Engineer: The target is ribonuclease VapC, with this sequence: MSETLVVDSFALVSLFHKEPGWEKVRAALYEQQRAGTKAFLNWVNWGEFFYIVKRKVGAARAAEALHLLEQLPIEPVAIDLPLVREAAEIKSEHAVSCADAFCIATARRLSGTVLTSDPEFHAVEHLIHVRWLTKQRNHSP

The starting minibinder is: MSEKERRKLYTKLFFAIMQLQYEIEKSGKDEEKYKELSKMLKYVWDYSDKLDIEEIEKLLKIVRKMA

Structure prediction before any mutation:
């Protein structure tokens, strides 16, 4: 049974900017492509990806990034009231950002694994499965 | 030539580089080629809004020959 992946905005930022862990994002997306499946990204985390990239590289390159994102094996997840309610419950009970609460809620809805480097997700590993992007592979101990 | 055509070719180039890097990473061979592709991918991303069709096609040919 293939693993259902949920990506957060920083996983995608890392892919485009070659930040630590980007190779694991690349590998995970090629796993999805070969399997004929898609990873998932809710519209809140999509918006977060866009404004982060736009701040980093400006509007023209951010538009190119959105076009590239359209070609990745990633399925958008709609924001509906049940998702908002679950994200709110998570936010009320855990020290995570609002955007992270939506990512967690998405993963719970889909019984998915979150692909992330955000250390805030350590506090919620009892709620969801996490595939960590960052390890100390890029620097010698 | 239209911006649509440029964008389509650019997207093809970007993913051709990433795909080849992934294949090299899986094989564990040819670290030098991997590093060259990393430099190319950085260049292609840093100049994503400024590469014209001619340069994109040239780079795509290079990547395909490296495959």
């Amino acid at each position: 049974m293939s693993e259902t992946l949920v990506v957060d905005s920083f996983a995608l930022v890392s892919l485009f900017h070659k930040e630590p862990g980007w190779e694991k994002v690349r590998a995970a997306l090629y796993e999805q492509q070969r399997a004929g499946t898609k990873a998932f990204l809710n519209w809140v985390n999509w918006g977060e990806f866009f404004y982060i990239v736009k701040r980093k590289v400006g509007a023209a390159r951010a538009a190119e990034a959105l076009h590239l994102l359209e070609q990745l094996p990633i399925e958008p997840v709609a924001i509906d009231l049940p998702l908002v309610r679950e994200a709110a419950e998570i936010k009320s009970e855990h020290a995570v950002s609002c955007a992270d609460a939506f990512c967690i809620a998405t993963a719970r809805r889909l019984s998915g694994t979150v692909l992330t480097s955000d250390p805030e997700f350590h506090a919620v590993e009892h709620l969801i499965h996490v595939r960590w992007l960052t390890k100390q592979r890029n620097h010698s101990p | 030539m239209s911006e649509k055509e440029r964008r389509k070719l650019y997207t093809k180039l970007f993913f051709a580089i990433m795909q080849l890097q992934y294949e090299i990473e899986k094989s564990g061979k040819d670290e030098e080629k991997y590093k060259e592709l990393s430099k190319m991918l950085k260049y292609v991303w840093d100049y994503s809004d400024k590469l014209d069709i001619e340069e994109i096609e040239k780079l795509l040919k290079i990547v395909r020959k490296m495959a």

Analyst: All structures and outcomes here are computed predictions, not measurements.

Engineer: What do the binder edits Y22M and W45Q do together?

Analyst: The design scores far below the starting one. Binder Tyr22, on helix 1, originally rests against target Ala27 and Tyr30. Binder Trp45, on helix 2, touches target Phe16, His17 and Ala65, with hydrogen bonds to Phe16, His17 and Arg61. The variant has no reliable placement, plausibly because flexible side chains cannot replace these broad rings.

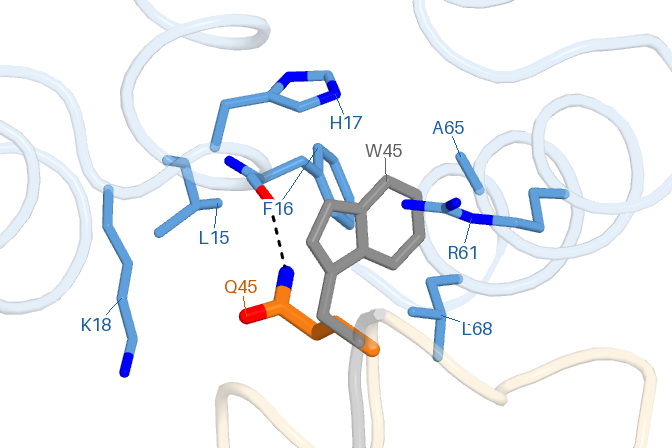
W45Q near target Phe16, His17 and Arg61, with the old side chain gray, the new one orange and target residues blue. In every panel, a dashed line is a polar contact in that particular model; only those that persist from model to model count as bonds in the text.

Engineer: What about Y22F with Y34F?

Analyst: The modelled interface deteriorates sharply, leaving no dependable pose. Both rings remain but lose their hydroxyls. Binder Tyr34, on helix 2, hydrogen-bonds to target Arg26, which a phenylalanine side chain cannot do. That may explain the loss, though the edit at 22 could contribute.

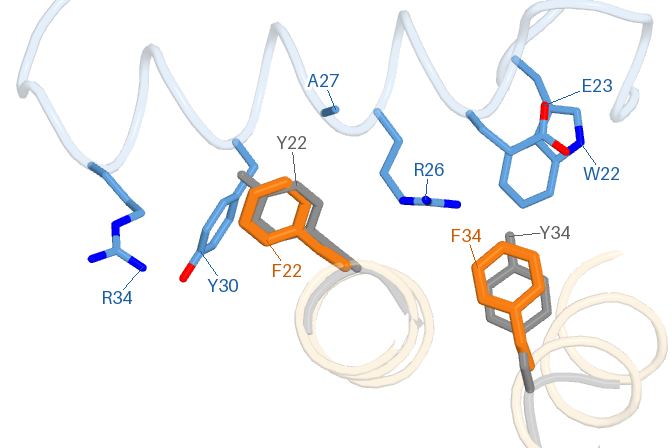
Y22F and Y34F near target Trp22, Arg26, Ala27 and Tyr30.

Engineer: And Y22D with S48N?

Analyst: This scores below the incumbent. Binder Asp22 keeps contact with target Tyr30 and gains a salt bridge to Arg34, but loses Ala27. In the binder's loop, Asn48 touches target Arg61 as well as Glu64. Binder Gln19 also loses its backbone hydrogen bond to target Tyr30. The new contacts apparently do not repay those lost.

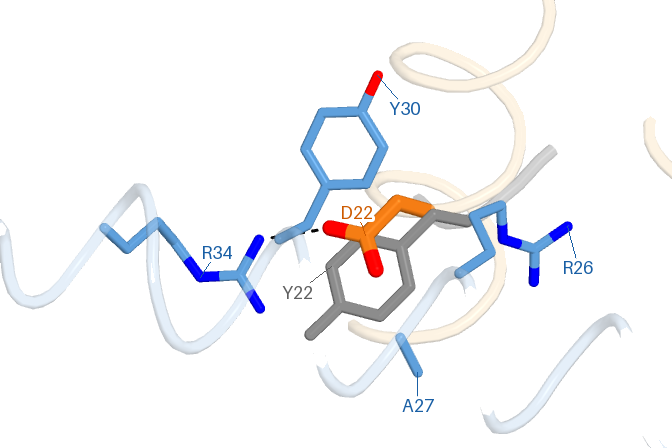
Y22D near target Ala27, Tyr30 and Arg34.

Engineer: How does F15L fare alone?

Analyst: It scores about level with the incumbent and is not kept. On helix 1, binder Leu15 retains a backbone hydrogen bond to target Tyr30 but gives up the ring's contacts with Leu68, Gln71 and Leu72. Shifts elsewhere may compensate: binder Trp45 reaches target Val57, and binder Ser38 gains a backbone hydrogen bond to target Lys18, although binder Leu41 loses touch with that lysine.

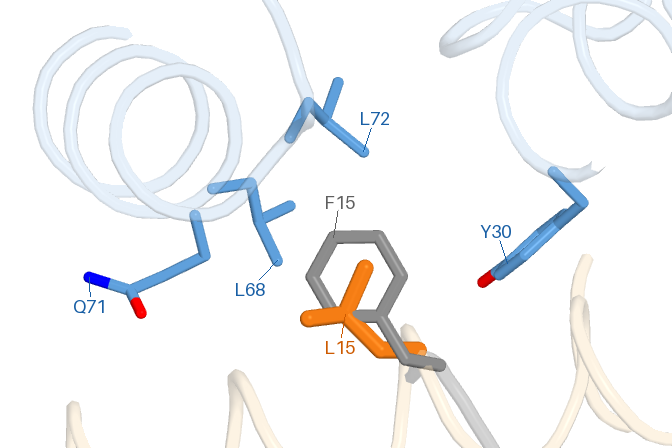
F15L near target Tyr30, Leu68, Gln71 and Leu72.

Engineer: What happens with Q21N and W45P?

Analyst: The design is predicted to bind far worse, and its position is uncertain. Binder Gln21, on helix 1, had hydrogen-bonded to target Arg26, which a shorter amide may not reach. Proline removes the binder's indole from target Phe16 and His17 and probably disturbs helix 2.

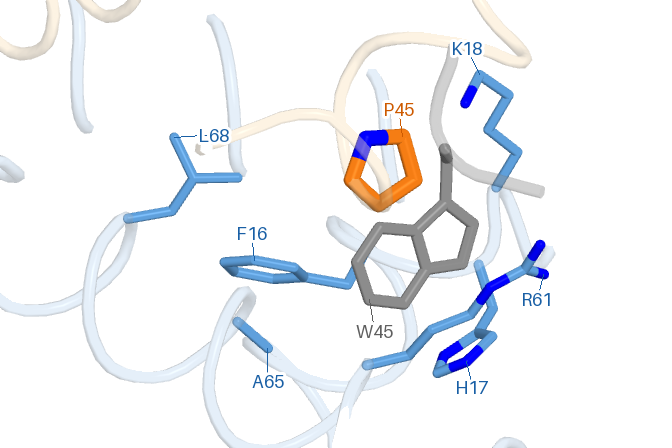
W45P near target Phe16, His17, Arg61 and Ala65.

Engineer: And R6P with S48M?

Analyst: The pair is predicted to destabilize the complex severely. In the incumbent, binder Arg6 forms a salt bridge with target Glu64, which binder Ser48 also touches. Proline removes the charge and may bend helix 1, while methionine adds bulk nearby. No trustworthy pose emerges, and either edit could be responsible.

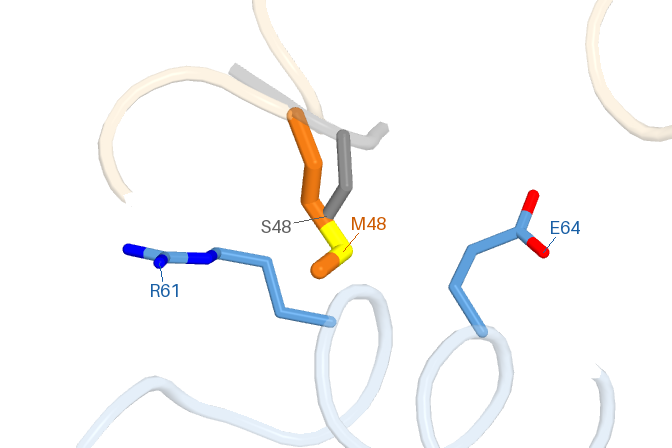
S48M near target Arg61 and Glu64.

Engineer: What do E25Q and Y34F give?

Analyst: A design that scores far below the incumbent and cannot be placed reliably. Both original residues hold target Arg26, binder Glu25 by a salt bridge from helix 1 and binder Tyr34 by a hydrogen bond. Removing the charge and the hydroxyl together probably leaves that arginine poorly partnered.

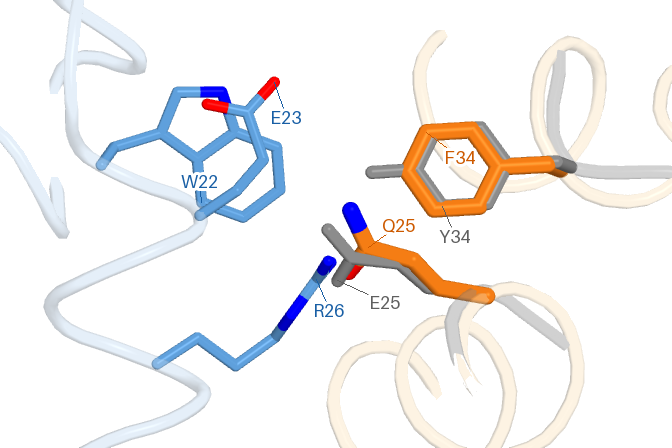
E25Q and Y34F, laid onto the earlier design's pose, near target Trp22, Glu23 and Arg26.

Engineer: How about Y10D with Y22I?

Analyst: The modelled interface deteriorates greatly, and the new contacts are unresolved. Binder Tyr10 had covered target Leu68, and binder Tyr22 target Ala27 and Tyr30. A charged aspartate is likely a poor neighbour for leucine, and isoleucine lacks a flat aromatic face, so helix 1 may loosen in both places.

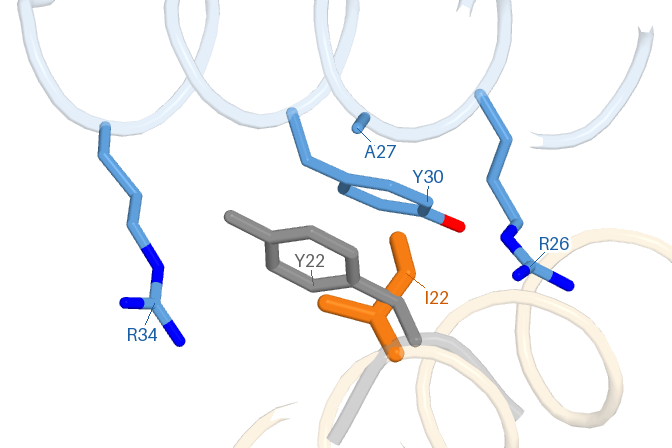
Y22I, laid onto the earlier design's pose, near target Ala27 and Tyr30.

Engineer: What does L41K do?

Analyst: This edit alone is predicted to destabilize the complex greatly, with no clear pose remaining. Binder Leu41, on helix 2, lies against target Lys18 and Trp22. Lysine probably covers the tryptophan less well, and it brings a positive charge near another.

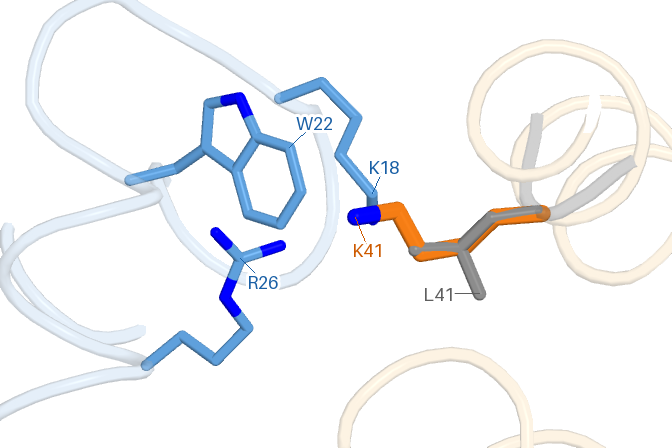
L41K, laid onto the earlier design's pose, near target Lys18, Trp22 and Arg26.

Engineer: And W45L with D46Y?

Analyst: The design is predicted to bind much worse and has no settled placement. Leucine is hydrophobic, but cannot match the reach or side-chain hydrogen bonding of binder Trp45 around target Phe16 and His17. Next along helix 2, losing binder Asp46 removes a salt bridge to target Arg61. Both losses could matter.

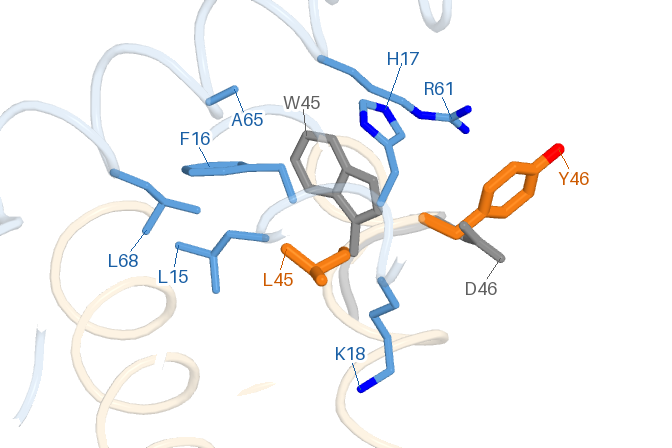
W45L and D46Y near target Phe16, His17, Arg61 and Ala65.

Engineer: What comes of Y10Q with L41E?

Analyst: It scores far below the incumbent, without a credible pose. Polar side chains replace those covering target Leu68, Lys18 and Trp22. Glutamate might in principle pair with that lysine, yet neither charge has fared well at binder position 41. This suggests a need for hydrophobic contact, although Y10Q clouds the comparison.

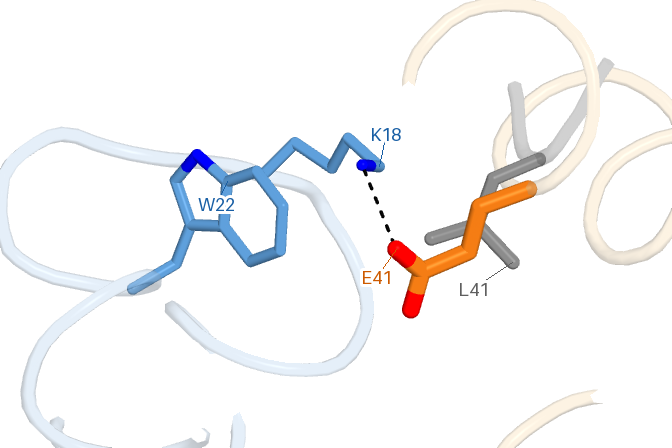
L41E near target Lys18 and Trp22.

Engineer: And F15Y with S48F?

Analyst: The modelled interface deteriorates severely, leaving the arrangement unclear. Binder position 15 gains a hydroxyl where the ring had met target Leu68, Gln71 and Leu72, and a bulky ring replaces the binder's serine beside target Glu64. A buried polar group and crowding are both possible causes.

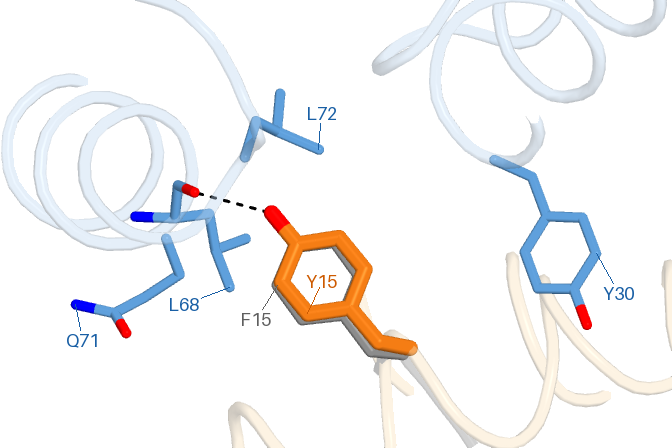
F15Y near target Tyr30, Leu68, Gln71 and Leu72.

Engineer: What does T11S do?

Analyst: It scores above the incumbent and takes its place. Binder Thr11, on helix 1, had pressed against target Leu68 and Gln71, whereas Ser11 hydrogen-bonds to that glutamine. Dropping the methyl may let the hydroxyl orient more favorably. The gain comes despite binder Arg7 losing its hydrogen bond to target His67.

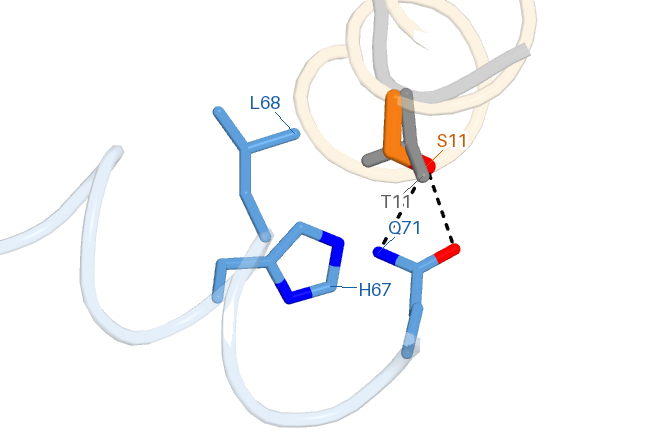
T11S near target His67, Leu68 and Gln71.

Engineer: With Ser11 carried forward, how about F14Y and K26R?

Analyst: The modelled interface improves, and both helix 1 edits are kept. Binder Tyr14 preserves the ring's contacts with target Phe16 and Leu68 and adds a hydrogen bond to target Lys18. Binder Arg26, like the lysine before it, sits near the similarly charged target Arg34. The new bond is a plausible cause, but neither edit is tested alone.

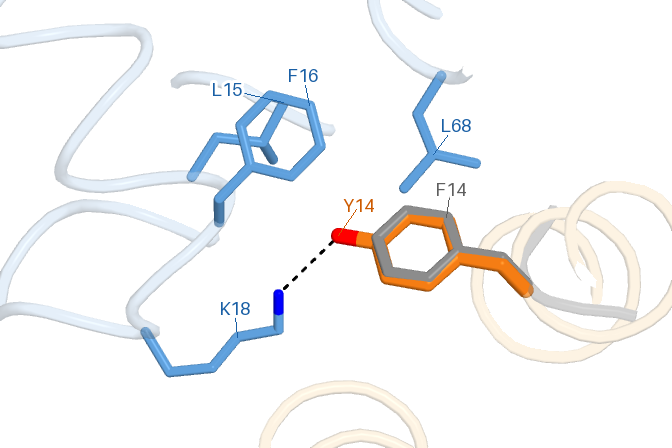
F14Y near target Phe16, Lys18 and Leu68.

Engineer: What about Q19E with Q21G?

Analyst: This design is predicted to bind better and becomes the incumbent. On helix 1, binder Glu19 leans on target Tyr30 just as glutamine did. Binder Gly21 loses the hydrogen bond to target Arg26 and only grazes it, while binder Tyr22 gains contact with that arginine. Glycine may make room for this rearrangement, but the contacts do not clearly explain the gain.

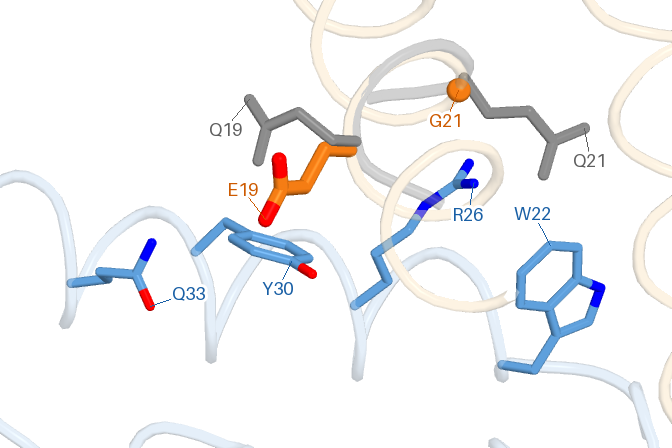
Q19E and Q21G near target Trp22, Arg26, Tyr30 and Gln33.

Engineer: How does F15L fare in this background?

Analyst: Predicted binding is essentially unchanged, so the incumbent stays. Binder Leu15 keeps target Gln71 but loses Leu68 and Leu72, suggesting again that the ring's extra contacts add little.

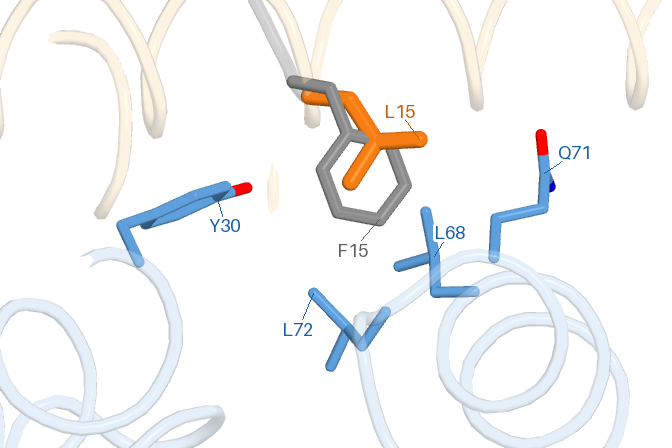
F15L beside target Leu68, Gln71 and Leu72.

Engineer: And F15L together with A16M?

Analyst: It scores about the same as the incumbent, and neither edit is kept. Here binder Leu15 reaches target Leu68, Gln71 and Leu72, as phenylalanine does, and binder Trp45 gains target Val53. Binder position 16 makes no lasting target contact as either alanine or methionine.

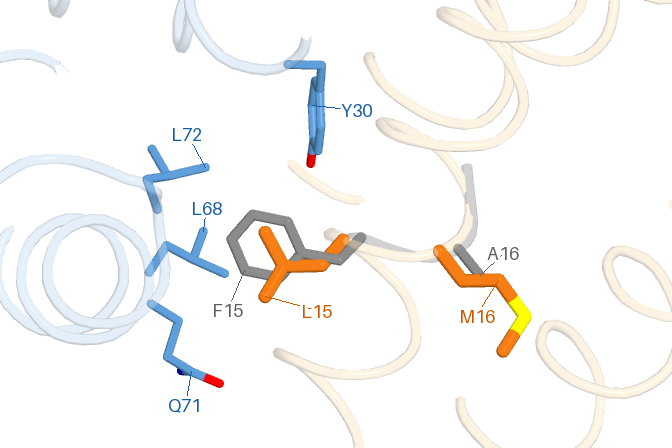
F15L and A16M with target Tyr30, Leu68, Gln71 and Leu72.

Engineer: What about A16M with I24T?

Analyst: The modelled interface holds steady, and the incumbent remains. Neither helix 1 position consistently touches the target before or after, which probably explains the indifference.

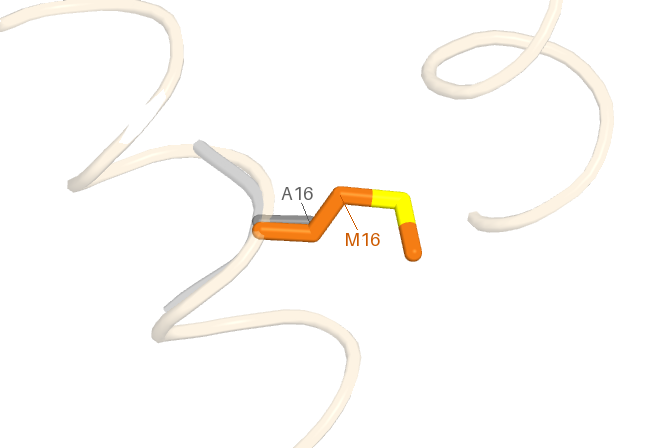
A16M, with no target residue close enough to be drawn.

Engineer: Which design is best overall?

Analyst: The one carrying T11S, F14Y, Q19E, Q21G and K26R, which scores far above the start and has a confidently predicted interface: MSEKERRKLYSKLYFAIMELGYEIERSGKDEEKYKELSKMLKYVWDYSDKLDIEEIEKLLKIVRKMA

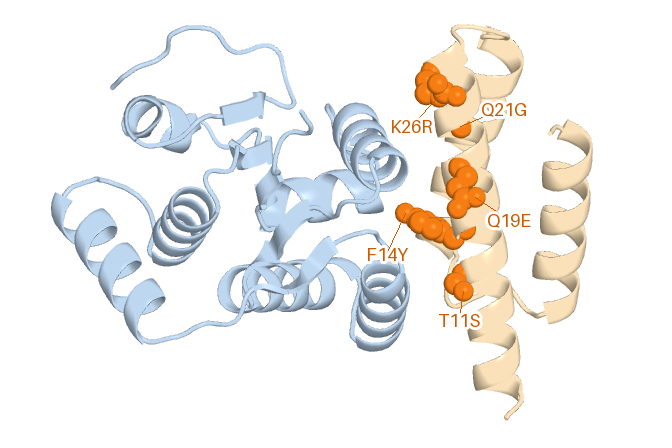
The whole final complex, with the target pale blue, the binder pale orange and side chains that differ from the start as orange spheres.

Engineer: So what does this target want from a binder?

Analyst: The predictions favor aromatic and hydrophobic side chains supported by hydrogen bonds. On helix 1, binder Tyr10, Tyr14 and Phe15 surround target Leu68, with Tyr14 also bonding to target Lys18. Binder Met18 and Tyr22 cover target Arg26 and Tyr30, and in the final model Tyr22 hydrogen-bonds to target Glu31. On helix 2, binder Trp45 meets target Phe16 and His17, and binder Leu41 meets target Lys18 and Trp22.

Complementary polar partners complete the modelled interface: binder Arg6 for target Glu64, and binder Glu25 and Tyr34 for target Arg26. Serine is favored over threonine at binder position 11, though its bond to target Gln71 is not evident in the final model. The binder's Tyr14 with Arg26, and Glu19 with Gly21, are supported only as pairs. Position 15 tolerates leucine, and positions 16 and 24 accept the edits tried.

The predictions argue against a charge at binder position 41. They also disfavor proline in the contacting helices, bulky residues at 48, and replacing binder Tyr10, Tyr22, Glu25, Tyr34 or Trp45, although those warnings all rest on paired edits.